A glutamate projected from a short helix at one edge of the binding site, offering a negative charge beside a run of leucines and prolines. The target that carried it was a MoaD/ThiS family protein from Chloroflexota, and the binder was a 119-residue nanobody. Every structure and binding outcome described here came from computation, not from measurement.

Target sequence: MAIIVILPNALRPHAAYNERVFLEAATAEEAVTKLLARYPALETRLPSNLDSPPHGVALYRNGKDLRTLQGLATPLQNDDRLSIIVPEGDL

Starting nanobody: QVQLVESGGGLVQAGGSLRLSCTASGRTSSIFLMAWFRQAPGKEREFLATVSLTLGITYYMDSVKGRFTISRDKGKNTVYLQMDSLKPEDTAVYYCTAYEFGYYLTKYWGQGTQVTVSS

The predicted pose of the binder on its target:
Amino acid sequence: MAIIVILPNALRPHAAYNERVFLEAATAEEAVTKLLARYPALETRLPSNLDSPPHGVALYRNGKDLRTLQGLATPLQNDDRLSIIVPEGDL
Amino acid sequence: QVQLVESGGGLVQAGGSLRLSCTASGRTSSIFLMAWFRQAPGKEREFLATVSLTLGITYYMDSVKGRFTISRDKGKNTVYLQMDSLKPEDTAVYYCTAYEFGYYLTKYWGQGTQVTVSS
Repeated sequence: MAIIVILPNALRPHAAYNERVFLEAATAEEAVTKLLARYPALETRLPSNLDSPPHGVALYRNGKDLRTLQGLATPLQNDDRLSIIVPEGDL
Repeated sequence: QVQLVESGGGLVQAGGSLRLSCTASGRTSSIFLMAWFRQAPGKEREFLATVSLTLGITYYMDSVKGRFTISRDKGKNTVYLQMDSLKPEDTAVYYCTAYEFGYYLTKYWGQGTQVTVSS
């Protein structure tokens, strides 16, 4: 499935300044794995348990939180948008 | 909570080999990706290699391609870094990382294991 990953502003410099990354993926898990493999610089810039305050990023498919779907097993279809959201402020 | 424990570090002669292992424990059911980094004295942490625990896909930085091999246990929560043809420049603290998807997509770091390569 040809899908579009939407990157938040903070991550774009580490993905060759792309706001949208086009990937072939059948699930959200495959999409994230391929994204990180294509742009290894993201590995050093993603929020982690070492941040203060510690936090992660949220994942949405077509505006819906993956946790309300099937998590990383959520199936993807052609032209689906997978959004990576860096929570702001109160984490 | 996820805890990562690296092991297998030590002192080795140049040209030698070493195998690092990393085991994830705690709430590990959502871990899907694990990776290795290193940090030499006075340098920034350097990404080395990653492996998907479910897909088996691997990726290597050019600096270690051909010398280092990342692999995983069929049990899913242990990964290895086989390091061959070691050089003094490989001297560093080696860190394991893991990604899980629970409330958020979250990255965890281990405490590190020292590798020292002598000439």

Residues are numbered sequentially along each chain, not by an antibody scheme. That glutamate was target E43. All replacements were made in the binder, each time on the incumbent, the best design so far.

The first variant was S52→D/F101→V/Y103→F/Y104→F. In CDR2, S52 grazed target E29 and T33. In CDR3, F101 lay against target L59, L66, R67, G71 and L72, Y103 against R67, and Y104 against G56, V57, A58 and P87. Once these replacements were made, the predicted interaction was severely undermined, and no reliable complex emerged. Valine may have been too small for the leucine-rich patch, and aspartate may have repelled target E29.

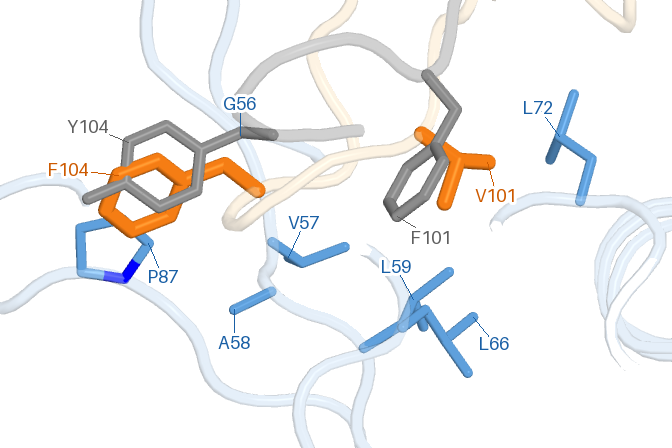
Y104→F and F101→V near target V57, L59, L66 and L72, with old side chains in gray, new ones in orange and target residues in blue. Only one of the repeated predictions is pictured each time, with dashes for its possible hydrogen bonds; a bond that most other predictions lack is treated as absent in the text.

In L33→V/I57→R/Y59→R/F101→T, L33 of CDR1 had touched target L36, and Y59 of CDR2 had covered target A37 and P40. I57 had no lasting contact, and F101 occupied the leucine patch. The modelled interface was plausibly far less stable, with no dependable pose. Loss of the ring at 101 was again a suspect, though only one of four.

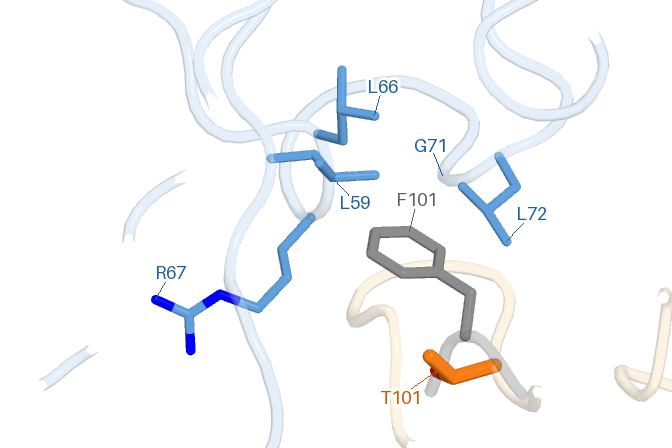
F101→T beside target L59, L66, R67, G71 and L72.

Y99→Q/G102→F/Y103→I/L105→K lay wholly in CDR3. Y99 had touched target L36 and L46 and hydrogen-bonded to E43. G102 and Y103 adjoined target R67, and L105 paired its backbone with target V57. According to the prediction, this variant bound far worse than the incumbent and could not be placed with confidence. A lysine beside the nonpolar target V57 may have been costly.

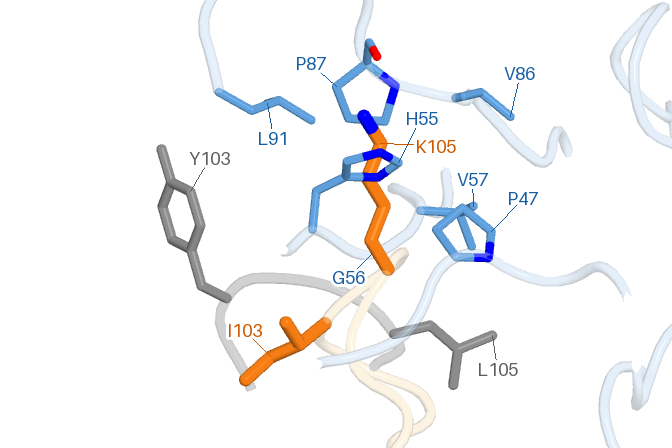
L105→K and Y103→I, overlaid on the earlier pose near target H55, G56, V57 and P87.

Y59→L/Y104→W/K107→D/Y108→W altered the tyrosines resting on target P40, V57 and N49, respectively, along with K107, which bonded to the backbone of target E43 and N49. With these replacements, the binder was expected to bind much more weakly, and its position was uncertain. Reversing the charge at 107, close to a glutamate and to backbone oxygens, was one likely cause.

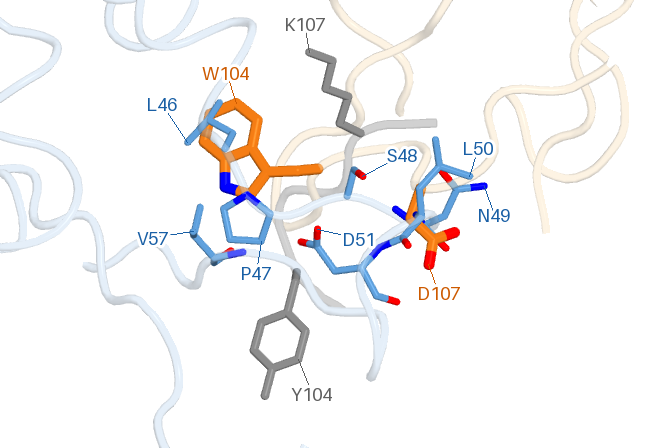
Y104→W and K107→D, overlaid on the earlier pose near target P47, S48, N49 and V57.

Y99→K changed only the tyrosine that met target L36, E43 and L46. When it was applied, predicted binding rose sharply, and the variant became the incumbent. K99 kept both leucine contacts and formed a salt bridge with target E43. Binder L105 also reached target V32, while Y103 lost its bond to target R67. The charge pair may have helped, as may the exchange of a bulky ring for a slimmer chain.

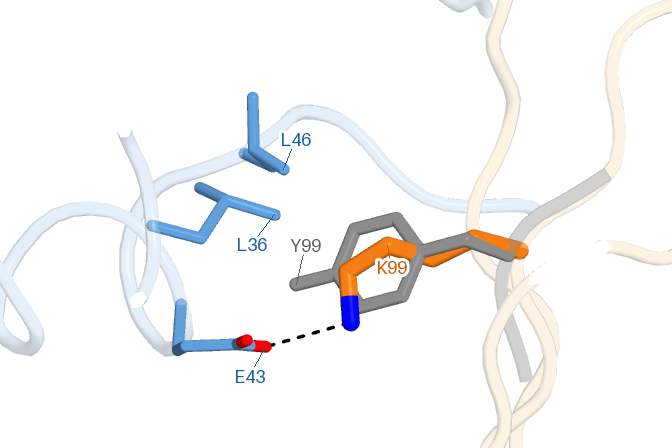
Y99→K among target L36, E43 and L46.

Next came F101→Y/Y104→G/L105→I/K107→R. F101 still sat on the leucine patch and Y104 on target G56 to A58. L105 touched target V32 and L59, and K107 bonded to the backbone of target E43, L46 and N49. Once these were made, the computed interaction was strengthened, and all four were carried forward. Y101 retained most of the patch, I105 added target L46, and R107 hydrogen-bonded to target E43, P47 and N49. G104 made only glancing contacts, so the ring there appeared dispensable. No one replacement could be credited.

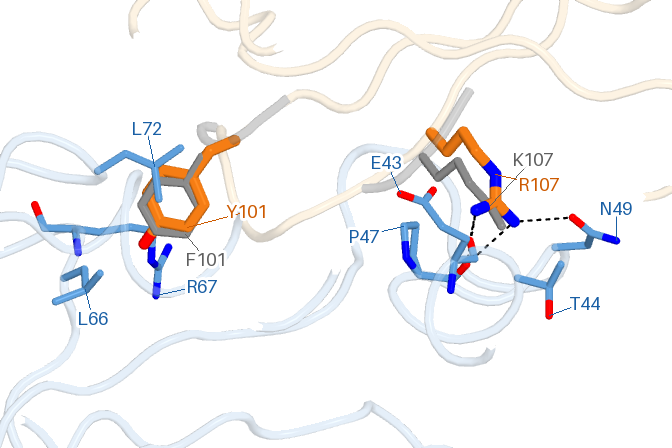
K107→R and F101→Y with target E43, P47, N49, R67 and L72.

I57→Q replaced a CDR2 isoleucine that by then rested on target T33. The predicted interface was plausibly much less stable. Q57 hydrogen-bonded to target E30 instead, and binder F47 and T50 lost their contacts with target E43. The new bond may not have repaid these losses, although the contacts did not fully explain so large a decline.

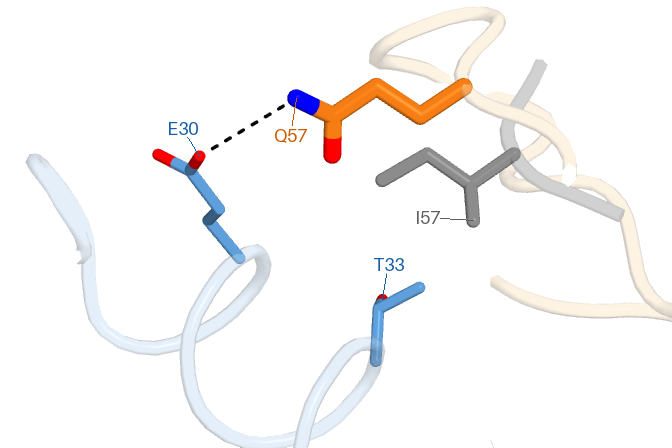
I57→Q beside target E30 and T33.

In L55→D/Y59→K/K99→R/T106→S, L55 had lain on target E29 and E30, and Y59 on target L36, A37 and E43. K99 had supplied the salt bridge, and T106 had touched target S52 and P53. According to the prediction, the variant bound far worse, and in a different pose. R99 kept the salt bridge, but D55 lost contact, K59 reached only target P40, and S106 merely grazed target S48. Two target glutamates probably made poor neighbors for an aspartate at 55.

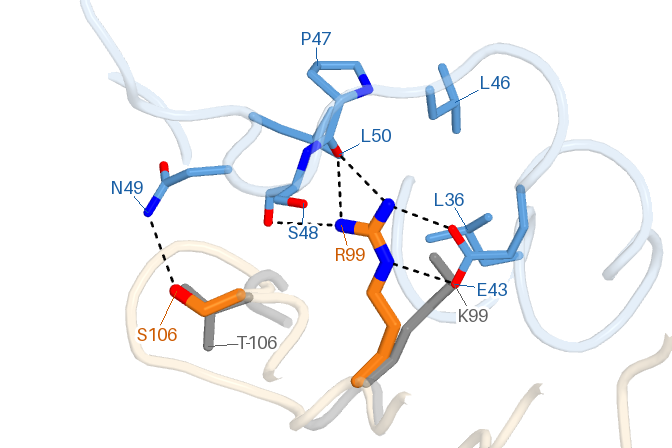
K99→R and T106→S near target L36, E43, P47 and S48, with the old binder overlaid on the new pose.

T54→V/L55→M/Y101→R/Y108→W involved T54, hydrogen-bonded to target E29, and L55 beside it, together with Y101 on the leucine patch and Y108 on target P53. With these changes, the binder was predicted to bind far less well. The pose shifted, V54 lost the hydrogen bond, M55 spread along the target helix, and W108 found no steady partner. R101 formed a salt bridge with target E29 but kept only L72 of the patch, which suggested that a charge pair was a poor substitute for aromatic packing.

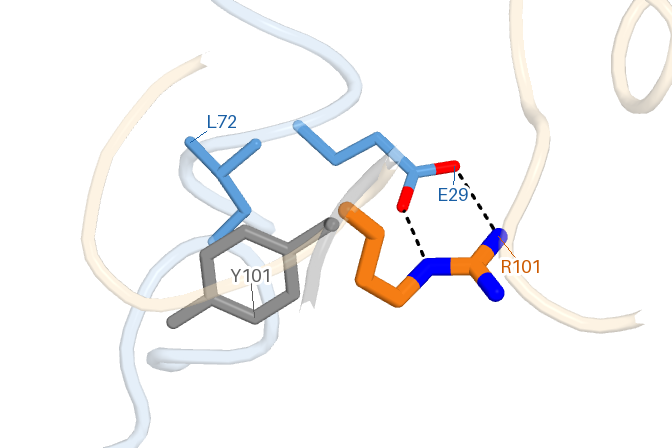
Y101→R with target E29 and L72, the old binder overlaid on the new pose.

T54→D tested the hydrogen bond to target E29 alone. When it was applied, computed binding stayed about flat, and the incumbent was retained. D54 brought a like charge close to that glutamate, and a few packing contacts disappeared elsewhere. The bond therefore seemed to matter little, perhaps because water could screen the two charges.

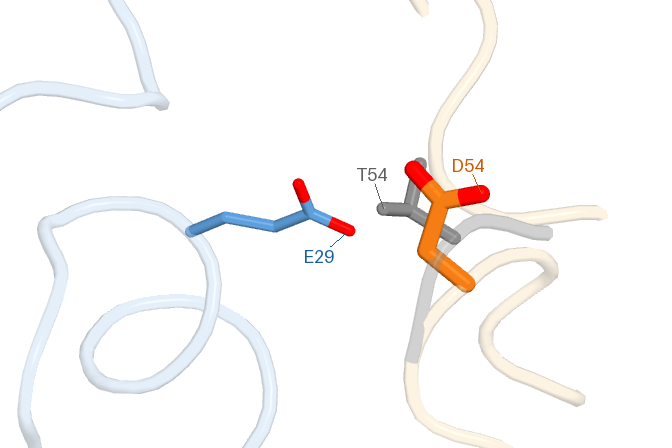
T54→D next to target E29.

In L33→E/I57→R/Y59→R/Y108→L, L33 had only brushed target T33 and L36. I57 had touched target T33, Y59 target L36, A37 and E43, and Y108 target P53. Once the replacements were made, the predicted interaction was essentially preserved, and the incumbent stood. R59 kept the helix packing and, like binder R107, formed a salt bridge with target E43. These gains may have offset the approach of E33 to the same glutamate. R57 barely reached target E30, and L108 settled on target N49.

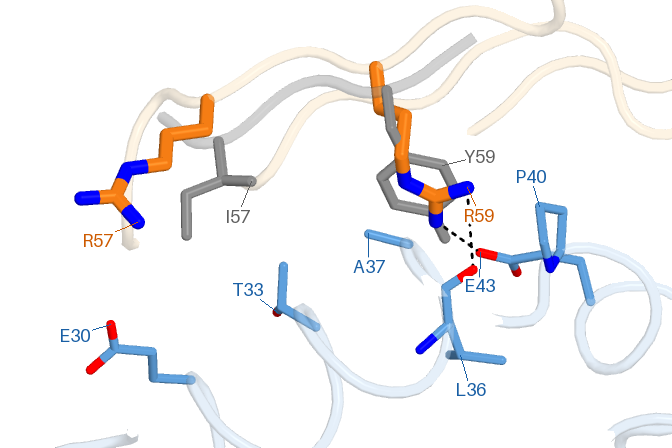
Y59→R and I57→R along target E30, T33, L36, A37 and E43.

T50→S/I57→L/Y59→D/Y101→E changed two CDR2 residues hydrogen-bonded to target E43, T50 and Y59, as well as I57 on target T33 and Y101 on the leucine patch. The modelled interface was plausibly far less stable, and no trustworthy pose was found. Carboxylates beside target E43 and against the leucines were the likeliest liabilities.

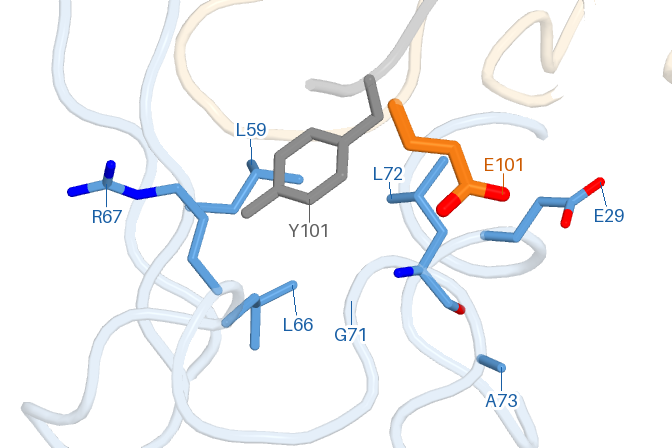
Y101→E, overlaid on the earlier pose near target E29, L59, L66 and L72.

L33→Y/Y101→Q/Y103→F/R107→H involved the light contact of L33 with target L36, Y101 on the patch, Y103 on target P54, and the bonds from R107 to target E43, P47 and N49. According to the prediction, the variant bound much worse and had no well-defined position. Glutamine lacked an aromatic face, and histidine lacked the reach and dependable charge of arginine, so either could have contributed.

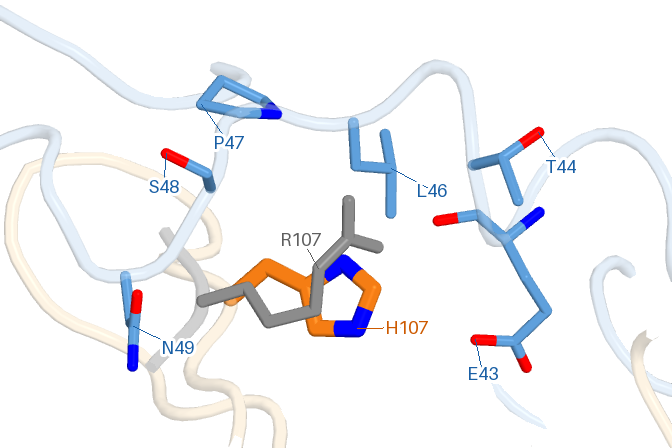
R107→H near target E43, P47, S48 and N49.

In T54→S/K99→L/E100→V/G102→T, T54 had bonded to target E29, and K99 had packed against target L36 and P47 while pairing with E43. E100 and G102 had only skimmed target P53 and R67. With these replacements, the binder was expected to bind better, and the variant became the incumbent. S54 kept its hydrogen bond, L99 packed against target L46, and V100 and T102 made little or no contact. Binder L55 gained target T33, and T106 gained target S48 and N49. A charge at 99 was evidently not essential, possibly because R107 now formed the salt bridge with target E43.

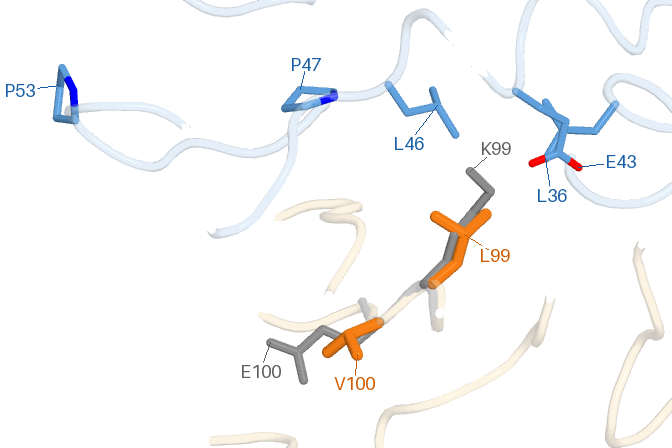
K99→L and E100→V near target L36, E43, L46 and P53.

S52→T/T106→A/R107→L/Y108→S changed S52, which grazed target E29 and T33, and three CDR3 residues along the target loop around N49. Of these, T106 also bonded to the backbone of target H55, and R107 held target E43. When the set was applied, predicted binding fell steeply. T52 packed against target T33, but A106 and S108 made almost no contact, and L107 kept only a backbone bond to target P47. Losing the salt bridge and the loop contacts together probably accounted for the fall.

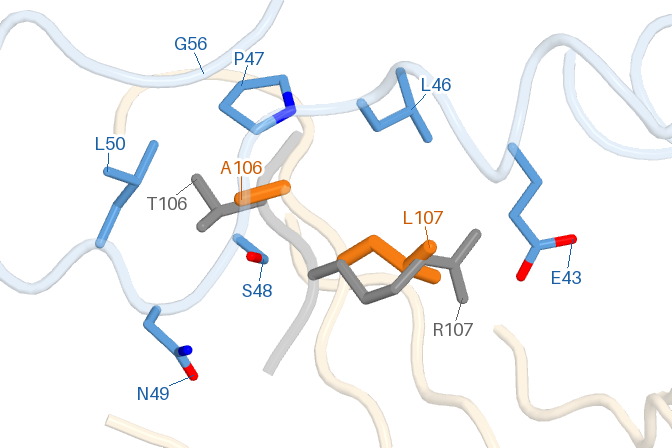
R107→L and T106→A with target E43, P47, S48 and N49.

In F32→N/I57→H/T106→H/R107→H, F32 of CDR1 had packed against target E29, V32 and L72, and I57 against target T33. T106 and R107 had gripped the loop and target E43. Once these were replaced, the computed interaction was badly undermined, leaving no credible pose. Nonpolar packing and polar anchoring had probably been disturbed at once.

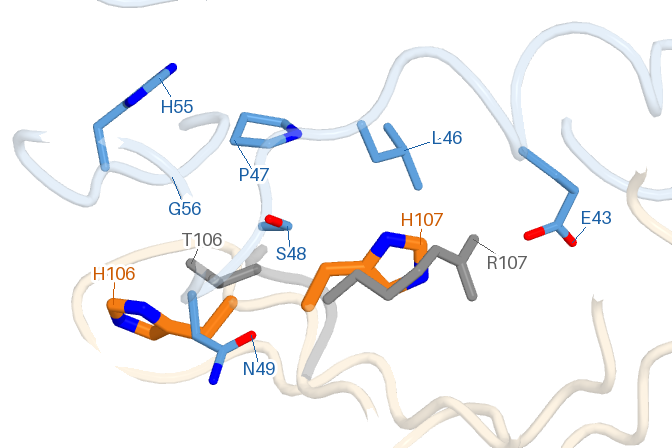
R107→H and T106→H, overlaid on the earlier pose near target E43, S48, N49 and H55.

F32→Y/S52→K/I57→L/Y59→N changed four residues facing the target helix from E29 to A37, with F32 also on target L72 and Y59 bonded to target E43. The predicted interface was plausibly much less stable. K52 formed a salt bridge with target E29, but Y32 lost target V32, L57 lost contact, and N59 only brushed target A37. Binder L55 also left the helix. The lost packing seemed to outweigh the new charge pair.

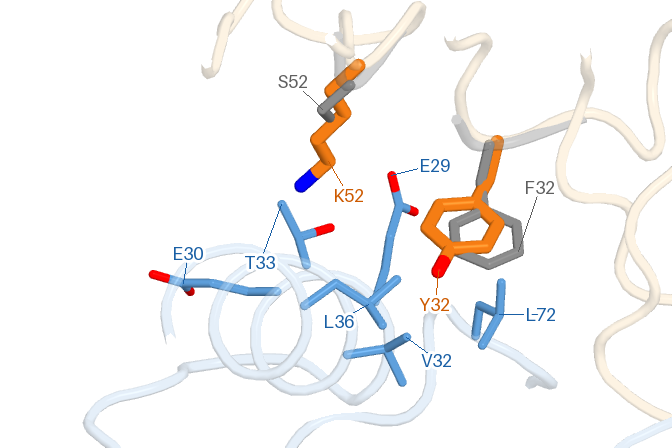
F32→Y and S52→K near target E29, V32, T33 and L72.

The best design overall was the incumbent carrying T54→S/Y99→L/E100→V/F101→Y/G102→T/Y104→G/L105→I/K107→R. It was predicted to bind far better than the starting nanobody, with a confidently modelled interface.

Its sequence: QVQLVESGGGLVQAGGSLRLSCTASGRTSSIFLMAWFRQAPGKEREFLATVSLSLGITYYMDSVKGRFTISRDKGKNTVYLQMDSLKPEDTAVYYCTALVYTYGITRYWGQGTQVTVSS

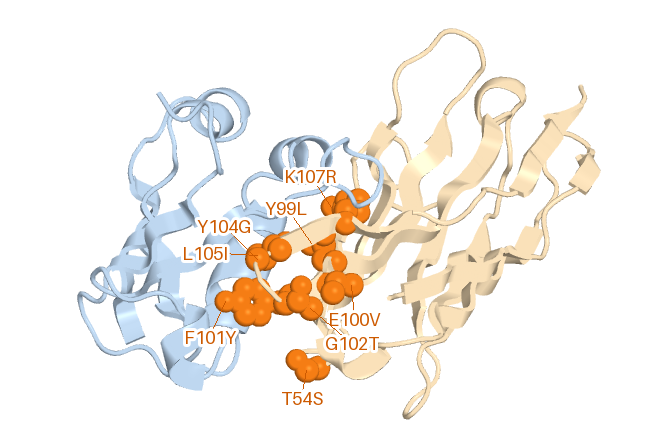
The whole final complex, with the target in pale blue, the binder in pale orange and side chains that differ from the start as orange spheres.

For this target, the predictions favored nonpolar packing combined with a positive charge near target E43. Binder position 101 was best served by an aromatic ring against target L72, and 107 by a long basic side chain that reached target E43 and the loop around N49. Position 99 favored lysine or leucine over the starting tyrosine. Binder F32, L55, I57 and Y59 covered the helix from target E29 to A37, with arginines at 57 and 59 tolerated in one combination. I105 packed against target V32 and L59 while pairing its backbone with V57, and T106 held the loop. Framework residues F37, F47, M61 and W109, never varied, completed the interface.

The predictions weighed against glutamine at 57, small or non-aromatic residues at 101, loss of the basic side chain at 107, and aspartate at 55 or 59. Of these, only glutamine at 57 was tested alone, so the others remained inferences from grouped replacements. New polar bonds to target E29 or E30 did not appear to repay lost packing.